Scientist: The target is a STAS domain-containing protein from Streptomyces: MSEDPEVLTTVTGEVRVVRVAGEFDFDTAERLVRAFDPREGGGATATVLDLSQVRFADSAFLHALLQARARHLEAGVPLVLAQPAACVVRLLEVTGTTGSFTLAGTVTAAVSAARGVSSDGPTEG

The starting antibody Fv, numbered sequentially along each chain, is: VH: QVQLQESGPGLVKPSQTLSLTCSFSGFSLDIRDLAVGWIRQPSGKGLEWLAYIRRRDRTSYNPSLKSRLTISKDTSKNQVSLKITSVTAADTAVYFCARLVLIALDYWGQGTLVTVSS VL: DIQMTQSTSSLSASVGDRVTITCRASQRTSGFVAWYQQKPGKAVKLLIYYASRLQSGVPSRFSGSGSGTDYTLTISSLQQEDFATYFCQQQVGYRSTFGQGTKLEIK

Predicted structure:
């Protein structure tokens, strides 16, 4: 399995899905900041970050996520984190920042949440 | 219990290579999320970070000093080493090793003084 | 890289005082600021991480706050053992920069 950082963006209609894979550190984090920027969305009305393939994440990774959160709030564009890998979950927990993000267990659930389906855990599903 | 201890030469002549060793216990650098770093403090001045090393020999260096620094580890001995080449009087300082846990240096050694003098 | 500036190099205070030590980053951070206590002959001690989270075992009279470029360490009621030098530090990834320190002295 490749440890090299990869960022892949798919825009399907209204939702931009950014898949992040591999190991990210300070030297590669700028790629994430650019990739996560809502202005890179080409008219998309929401962003989903698929974090399922992240193999390593440090505070530079979390910095990129927090910047993305701030920029999406400013732009009025929903941001949802899909299926964060264990290393990402641990980073959010250690810093106490889990509640700063909308999380979903799958990319499909994240896309639904990003399109404005009500509450993150509807009982009617 | 987590402990770190620095050892070094005390006195080094200008233009020589400074070698430092950090011996640690109570943790392993095979664990993701942990790193050991070197920080120095010239007398009466602030702290300057030098380098980190972590799992799979991944390293990070202070960009202003990178050409003179080499950090390495011996995982079987729980040791981290730092070399600084071509030393001058500006390298006189107390040198600390410390453990990084993601975002903070939670355990530090006591420090070892290195003086660069003719 | 982000430079950290502690504009006050020394501060005089009495036991029982409320003390505030400030630190300014050269550009905005996401709160990856830590505070350390240094005493002669002792290992450096972590007090606060992520701007405001108290390290385990540190007395609750210590607190941290701040966002953007401005960060503070507060000691709500100074004790005899708190006379020391205090450093702020920014940590992003595997890169660190420290303030020059603020020495807290007995009045």
């Amino acid at each position: 399995m490749s440890e090299d950082p990869e960022v892949l963006t798919t825009v399907t209609g209204e939702v931009r899905v950014v898949r992040v894979a591999g190991e990210f550190d300070f030297d590669t984090a700028e790629r994430l900041v650019r990739a996560f920027d809502p202005r890179e969305g080409g008219g998309a009305t929401a962003t989903v970050l698929d974090l399922s393939q992240v193999r390593f994440a440090d505070s530079a990774f979390l910095h990129a996520l927090l910047q993305a959160r701030a920029r999406h709030l400013e732009a009025g564009v929903p941001l949802v984190l899909a299926q964060p890998a264990a290393c990402v979950v641990r980073l959010l927990e250690v810093t106490g920042t889990t509640g700063s993000f909308t999380l979903a267990g799958t990319v499909t659930a994240a896309v639904s949440a990003a399109r404005g389906v009500s509450s993150d855990g509807p009982t009617e599903g | 219990q987590v402990q770190l201890q620095e050892s070094g030469p005390g006195l080094v002549k200008p233009s020589q290579t400074l070698s430092l060793t950090c011996s640690f216990s109570g943790f392993s650098l095979d664990i993701r999320d942990l790193a050991v770093g070197w920080i120095r403090q010239p007398s009466g001045k602030g702290l300057e970070w030098l380098a980190y090393i972590r799992r799979r020999d991944r390293t990070s260096y202070n960009p202003s000093l990178k050409s003179r620094l080499t950090i390495s580890k011996d995982t079987s001995k729980n040791q981290v080493s730092l070399k600084i080449t071509s030393v001058t009087a500006a390298d006189t300082a107390v040198y600390f090793c410390a453990r990084l846990v993601l975002i903070a240096l939670d355990y530090w050694g006591q420090g070892t003084l290195v003086t660069v003098s003719s | 890289d982000i430079q950290m500036t502690q504009s006050t190099s020394s501060l005089s205070a009495s036991v029982g005082d409320r003390v505030t030590i400030t630190c300014r980053a050269s550009q905005r951070t996401s709160g990856f600021v830590a505070w350390y206590q240094q005493k002669p002959g002792k290992a450096v001690k972590l007090l606060i991480y992520y701007a405001s989270r108290l390290q385990s075992g540190v007395p609750s009279r210590f607190s941290g706050s701040g966002s953007g470029t401005d960060y503070t360490l507060t000691i709500s009621s100074l004790q005899q053992e708190d006379f020391a030098t205090y450093f702020c530090q920014q940590q992003v990834g595997y890169r660190s920069t420290f303030g020059q320190g603020t020495k807290l002295e007995i009045k």

Colleague: Every structure and outcome here is a computational prediction, not an assay result.

Scientist: Could you help me understand how light-chain R53→K/Q91→L affects recognition of the target?

Colleague: Predicted recognition improves, so this mutant becomes the baseline. Light-chain K53 in CDR-L2 rests against target T95 as the arginine did, and L91 in CDR-L3 only grazes target S59, like the glutamine. Light-chain V92 loses contact with target F26. These contacts don't explain the gain, and neither swap can be credited alone.

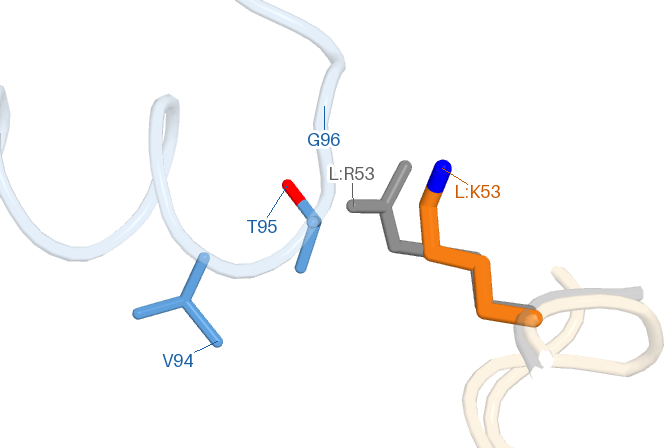
Light-chain R53→K beside target V94, T95 and G96, with the old side chain gray, the new one orange and target residues blue. The close-ups each come from a single predicted structure, whose polar contacts are dashed; the text counts only contacts that most of the models share.

Scientist: What happens to binding with heavy-chain R56→Y?

Colleague: It is predicted to deteriorate. This CDR-H2 arginine forms salt bridges with target E3 and E23, whereas tyrosine hardly reaches E23. A neutral ring probably cannot replace a positive charge beside that acidic pair.

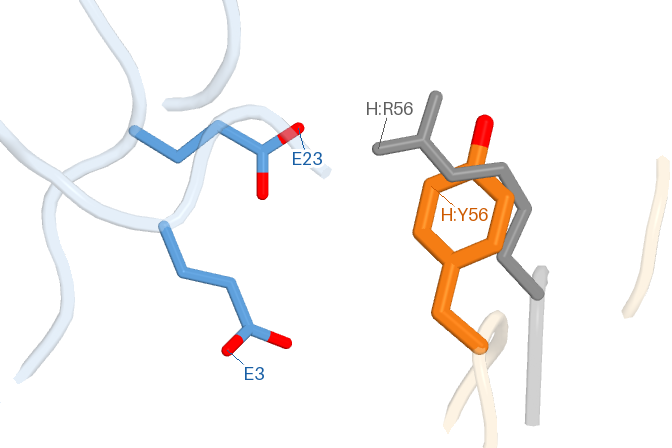
Heavy-chain R56→Y with target E3 and E23.

Scientist: Would light-chain T29→I be a stronger or a weaker candidate?

Colleague: Stronger, by the predictions, and the swap joins the baseline. The CDR-L1 threonine has no steady target contact, and isoleucine just brushes target H63. Nearby, light-chain L91 gains a backbone hydrogen bond to target S59 and light-chain V92 settles against H63, although heavy-chain L102 leaves target V94. The benefit may be indirect, with the larger hydrophobic side chain helping to position the light-chain loops.

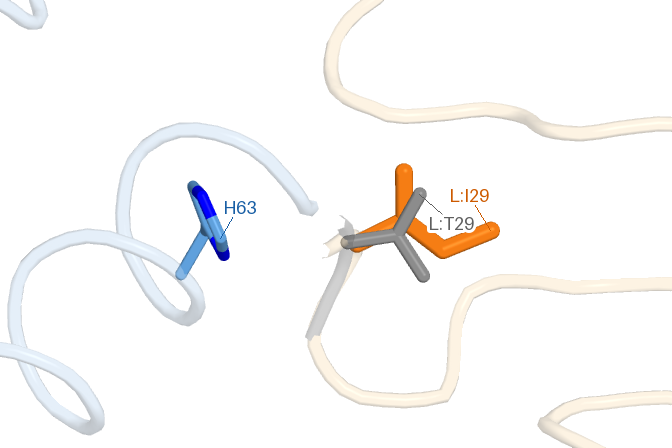
Light-chain T29→I with target H63.

Scientist: I'm deciding whether to order heavy-chain R55→M/light-chain R95→F. Does it bind better or worse than the baseline?

Colleague: Neither; computed binding is about the same, so the baseline stays. Heavy-chain position 55 gives up only glancing contacts with target E3 and E23. Light-chain position 95 loses its salt bridge to target D27 and most of its packing against target F26. Light-chain Y94 picks up both residues while leaving target D58, which may compensate.

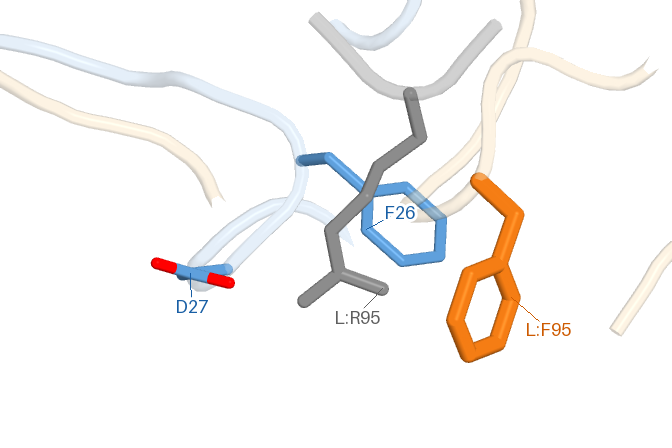
Light-chain R95→F with target F26 and D27.

Scientist: How does light-chain L91→Q/V92→F affect recognition?

Colleague: Predicted recognition suffers badly. In the baseline, light-chain L91 makes its backbone bond to target S59, and V92 fits against target A60 and H63. The mutant cannot be placed reliably, so its contacts are unknown. Phenylalanine may be too bulky against that helix, though the paired swap prevents firm blame.

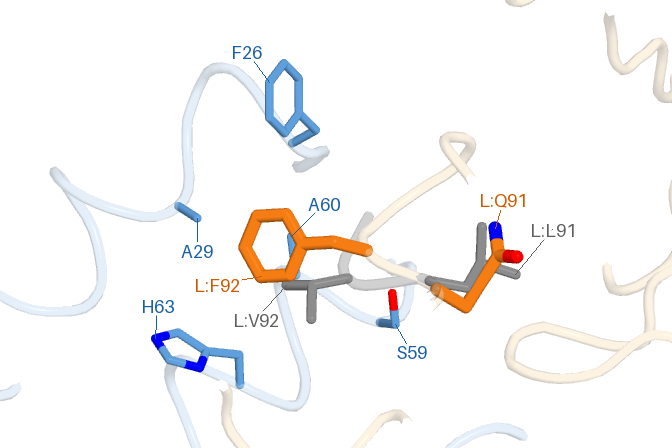
Light-chain L91→Q/V92→F with target F26, S59, A60 and H63.

Scientist: What happens when the binder carries light-chain G93→N?

Colleague: Binding probably deteriorates, according to the model. The glycine backbone hydrogen-bonds to target S59, while asparagine loses that bond and merely skims target F26. Light-chain S30 stops packing against target H63, and light-chain R95 loses its bridge to target D27, despite new heavy-chain contacts elsewhere. Adding a side chain may disturb a CDR-L3 shape that glycine permits.

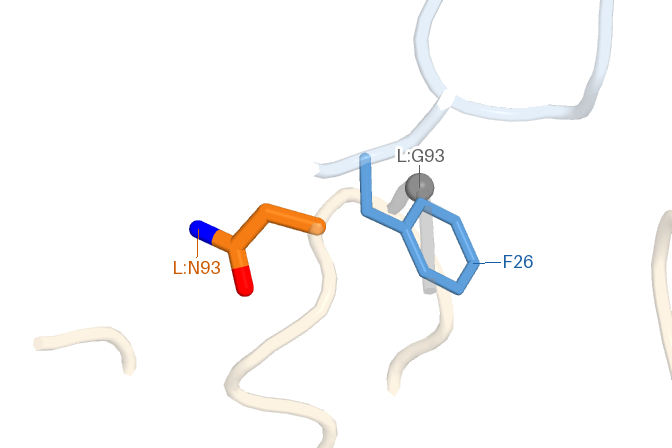
Light-chain G93→N near target F26, with the old binder laid onto the new pose.

Scientist: Is heavy-chain R54→F a stronger or a weaker candidate?

Colleague: Weaker, the predictions suggest. This CDR-H2 arginine both pairs with target E23 and lies against target F56, and phenylalanine holds neither. Arginine seems suited here because its flat, charged tip can serve an acid and an aromatic ring together.

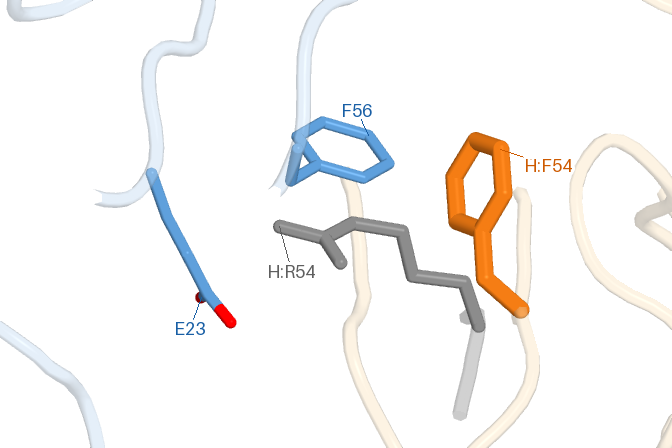
Heavy-chain R54→F with target E23 and F56.

Scientist: If I order light-chain L91→F, should I expect better or worse binding?

Colleague: Worse; modelled binding drops. The hydrogen bond to target S59 survives, as a backbone bond can, but light-chain R95 loses its salt bridge to target D27. The ring adds no contact and may nudge the rest of the loop out of place.

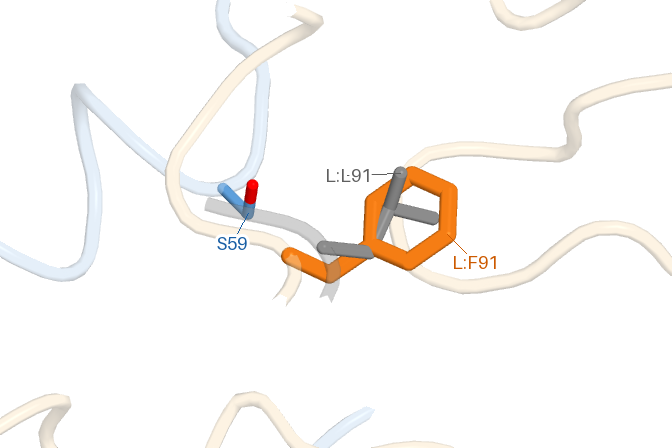
Light-chain L91→F with target S59.

Scientist: What is the effect of light-chain F32→N/L91→N on recognition?

Colleague: It suffers severely in the prediction. Light-chain F32 in CDR-L1 normally covers target S59, L62 and H63, while light-chain L91 bonds to S59. With both asparagines, no trustworthy bound arrangement emerges. Losing a broad aromatic surface against the helix is a plausible cause, but neither swap is isolated.

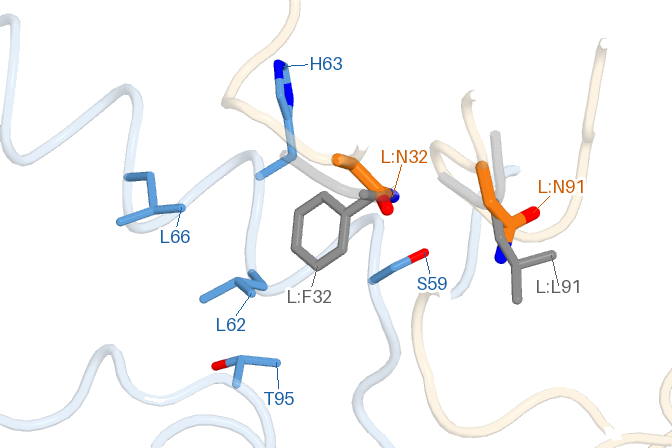
Light-chain F32→N/L91→N with target S59, L62, H63 and L66.

Scientist: What happens to binding with light-chain R95→Y?

Colleague: It is expected to deteriorate. Arginine lies against target F26 and pairs with target D27, but tyrosine makes no lasting contact. Heavy-chain Y52 and S60 take up those partners, yet light-chain S30, G93 and Y94 each lose an interaction. Since the earlier mutant with phenylalanine here holds level, this wider loosening may matter more than the lost charge.

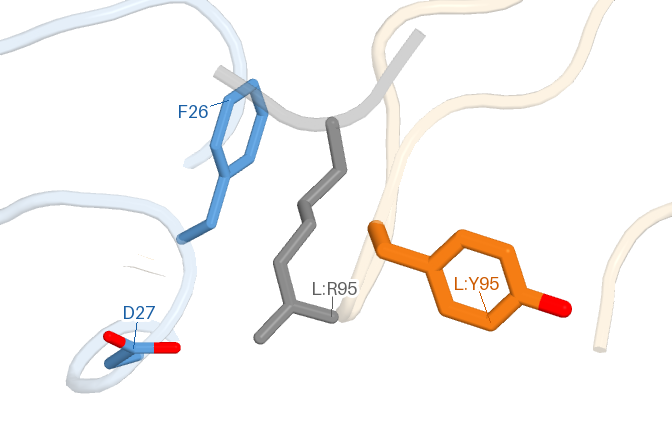
Light-chain R95→Y with target F26 and D27.

Scientist: Would heavy-chain R32→L/I103→D be stronger or weaker?

Colleague: Far weaker, as computed, with no dependable placement on the target. In the baseline, R32 in CDR-H1 pairs with target E23 and hydrogen-bonds to the backbone of target R55, while I103 in CDR-H3 touches target V94. Leucine cannot supply those polar bonds, and aspartate puts charge at a hydrophobic contact. Either could be responsible.

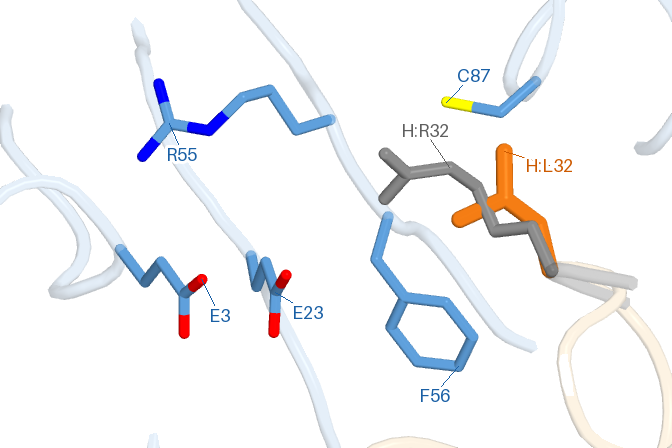
Heavy-chain R32→L with target E3, E23, R55 and F56.

Scientist: I'm considering heavy-chain R54→F/light-chain V92→S. Is it better or worse than the baseline?

Colleague: Much worse; predicted binding drops sharply. The swaps remove the arginine that engages target E23 and F56 and the valine against target A60 and H63, and the resulting complex is too uncertain to read. R54→F alone costs less, so V92→S appears to add damage, perhaps because serine is too small and polar for that spot.

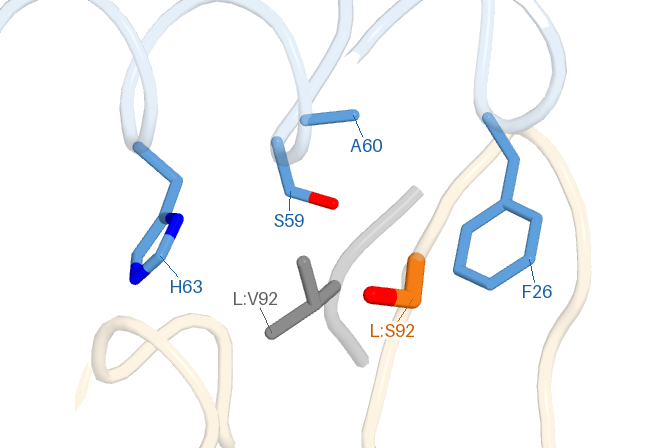
Light-chain V92→S with target F26, S59, A60 and H63.

Scientist: How does recognition respond to heavy-chain R54→W/R56→A?

Colleague: It suffers in the model. Neither new residue keeps a steady contact, so their salt bridges to target E3 and E23 disappear, along with packing against target F56. Heavy-chain R58 reaches target D25 and F56, apparently without making up the loss. As with the single swaps, this patch seems to prefer positive charge.

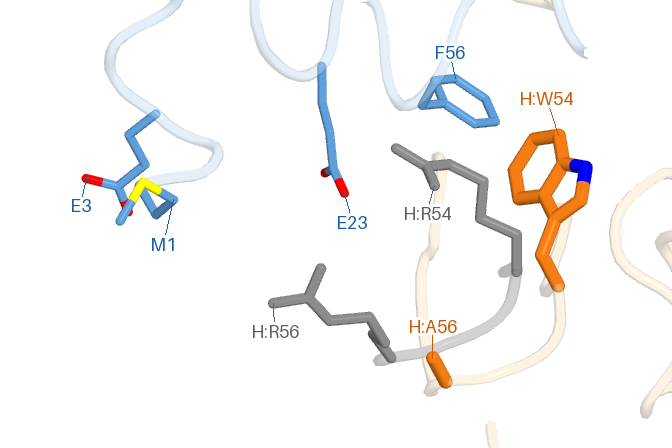
Heavy-chain R54→W/R56→A with target E3, E23 and F56.

Scientist: What happens when the binder carries heavy-chain D33→S/D57→G?

Colleague: Predicted binding deteriorates. D33 in CDR-H1 forms a salt bridge with target R90, whereas serine only brushes target F56. Light-chain R95 also loses its bridge to target D27. Heavy-chain position 57 has no steady contact either way, so the missing partner for R90 is the likelier cause, though glycine could also loosen CDR-H2.

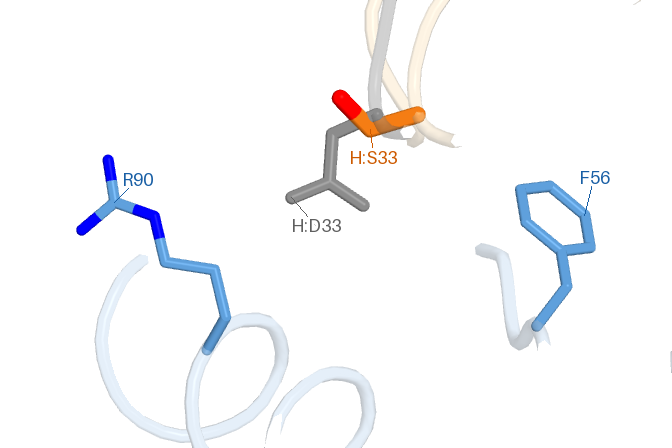
Heavy-chain D33→S with target F56 and R90.

Scientist: Would light-chain L91→Q/Y94→K be a stronger or a weaker candidate?

Colleague: Stronger, by the predictions, and both swaps are kept. Light-chain Q91 retains the backbone bond to target S59 and adds packing against target F26. Light-chain position 94 leaves target F56 and D58 to lie along target D27 and form a salt bridge with E30. Heavy-chain W49, Y52 and S60 also gather around F26. In exchange, light-chain R95 leaves F26, light-chain G93 loses its bond to S59, and heavy-chain I103 leaves target V94. The new charge pair and fuller enclosure of F26 may explain the gain, but the swaps cannot be separated.

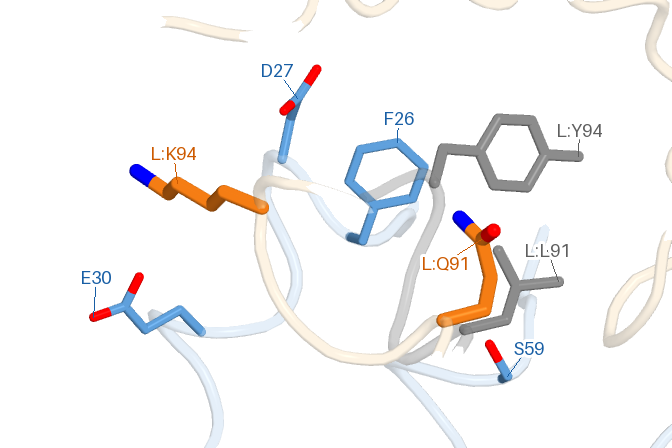
Light-chain L91→Q/Y94→K with target F26, D27, E30 and S59, with the old binder laid onto the new pose.

Scientist: Which design ranks best overall?

Colleague: That mutant, which is predicted to bind far better than the start, with a confidently modelled interface. It carries light-chain T29→I/R53→K/Y94→K, with position 91 back at glutamine.

Its sequence is: VH: QVQLQESGPGLVKPSQTLSLTCSFSGFSLDIRDLAVGWIRQPSGKGLEWLAYIRRRDRTSYNPSLKSRLTISKDTSKNQVSLKITSVTAADTAVYFCARLVLIALDYWGQGTLVTVSS VL: DIQMTQSTSSLSASVGDRVTITCRASQRISGFVAWYQQKPGKAVKLLIYYASKLQSGVPSRFSGSGSGTDYTLTISSLQQEDFATYFCQQQVGKRSTFGQGTKLEIK

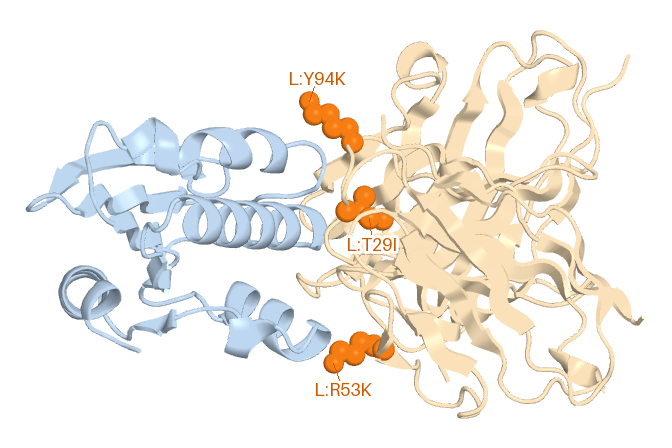
The whole final complex, with the target pale blue, the binder pale orange and side chains that differ from the start as orange spheres.

Scientist: So what does this target want from a binder?

Colleague: The predictions favor matched charges: heavy-chain arginines at 54, 56 and 58 facing the target's E3, E23 and D25 patch, heavy-chain D33 opposite target R90, and light-chain K94 near target E30. Heavy-chain R32 adds a hydrogen bond to the backbone of target R55.

They also favor close packing. Aromatic light-chain F32 and compact, hydrophobic V92 cover the target helix around S59 and H63, with isoleucine preferred nearby at light-chain 29. Heavy-chain L102 and I103 meet target L91 and S59, while heavy-chain W49, Y52 and S60 join light-chain Q91 around target F26.

They argue against aromatic replacements for heavy-chain R54 or R56, and against light-chain phenylalanine at 91, asparagine at 93 or tyrosine at 95. The steepest predicted losses come from paired swaps that make a hydrophobic contact polar, charged or much bulkier, so light-chain 32 and 92 and heavy-chain 103 deserve particular care.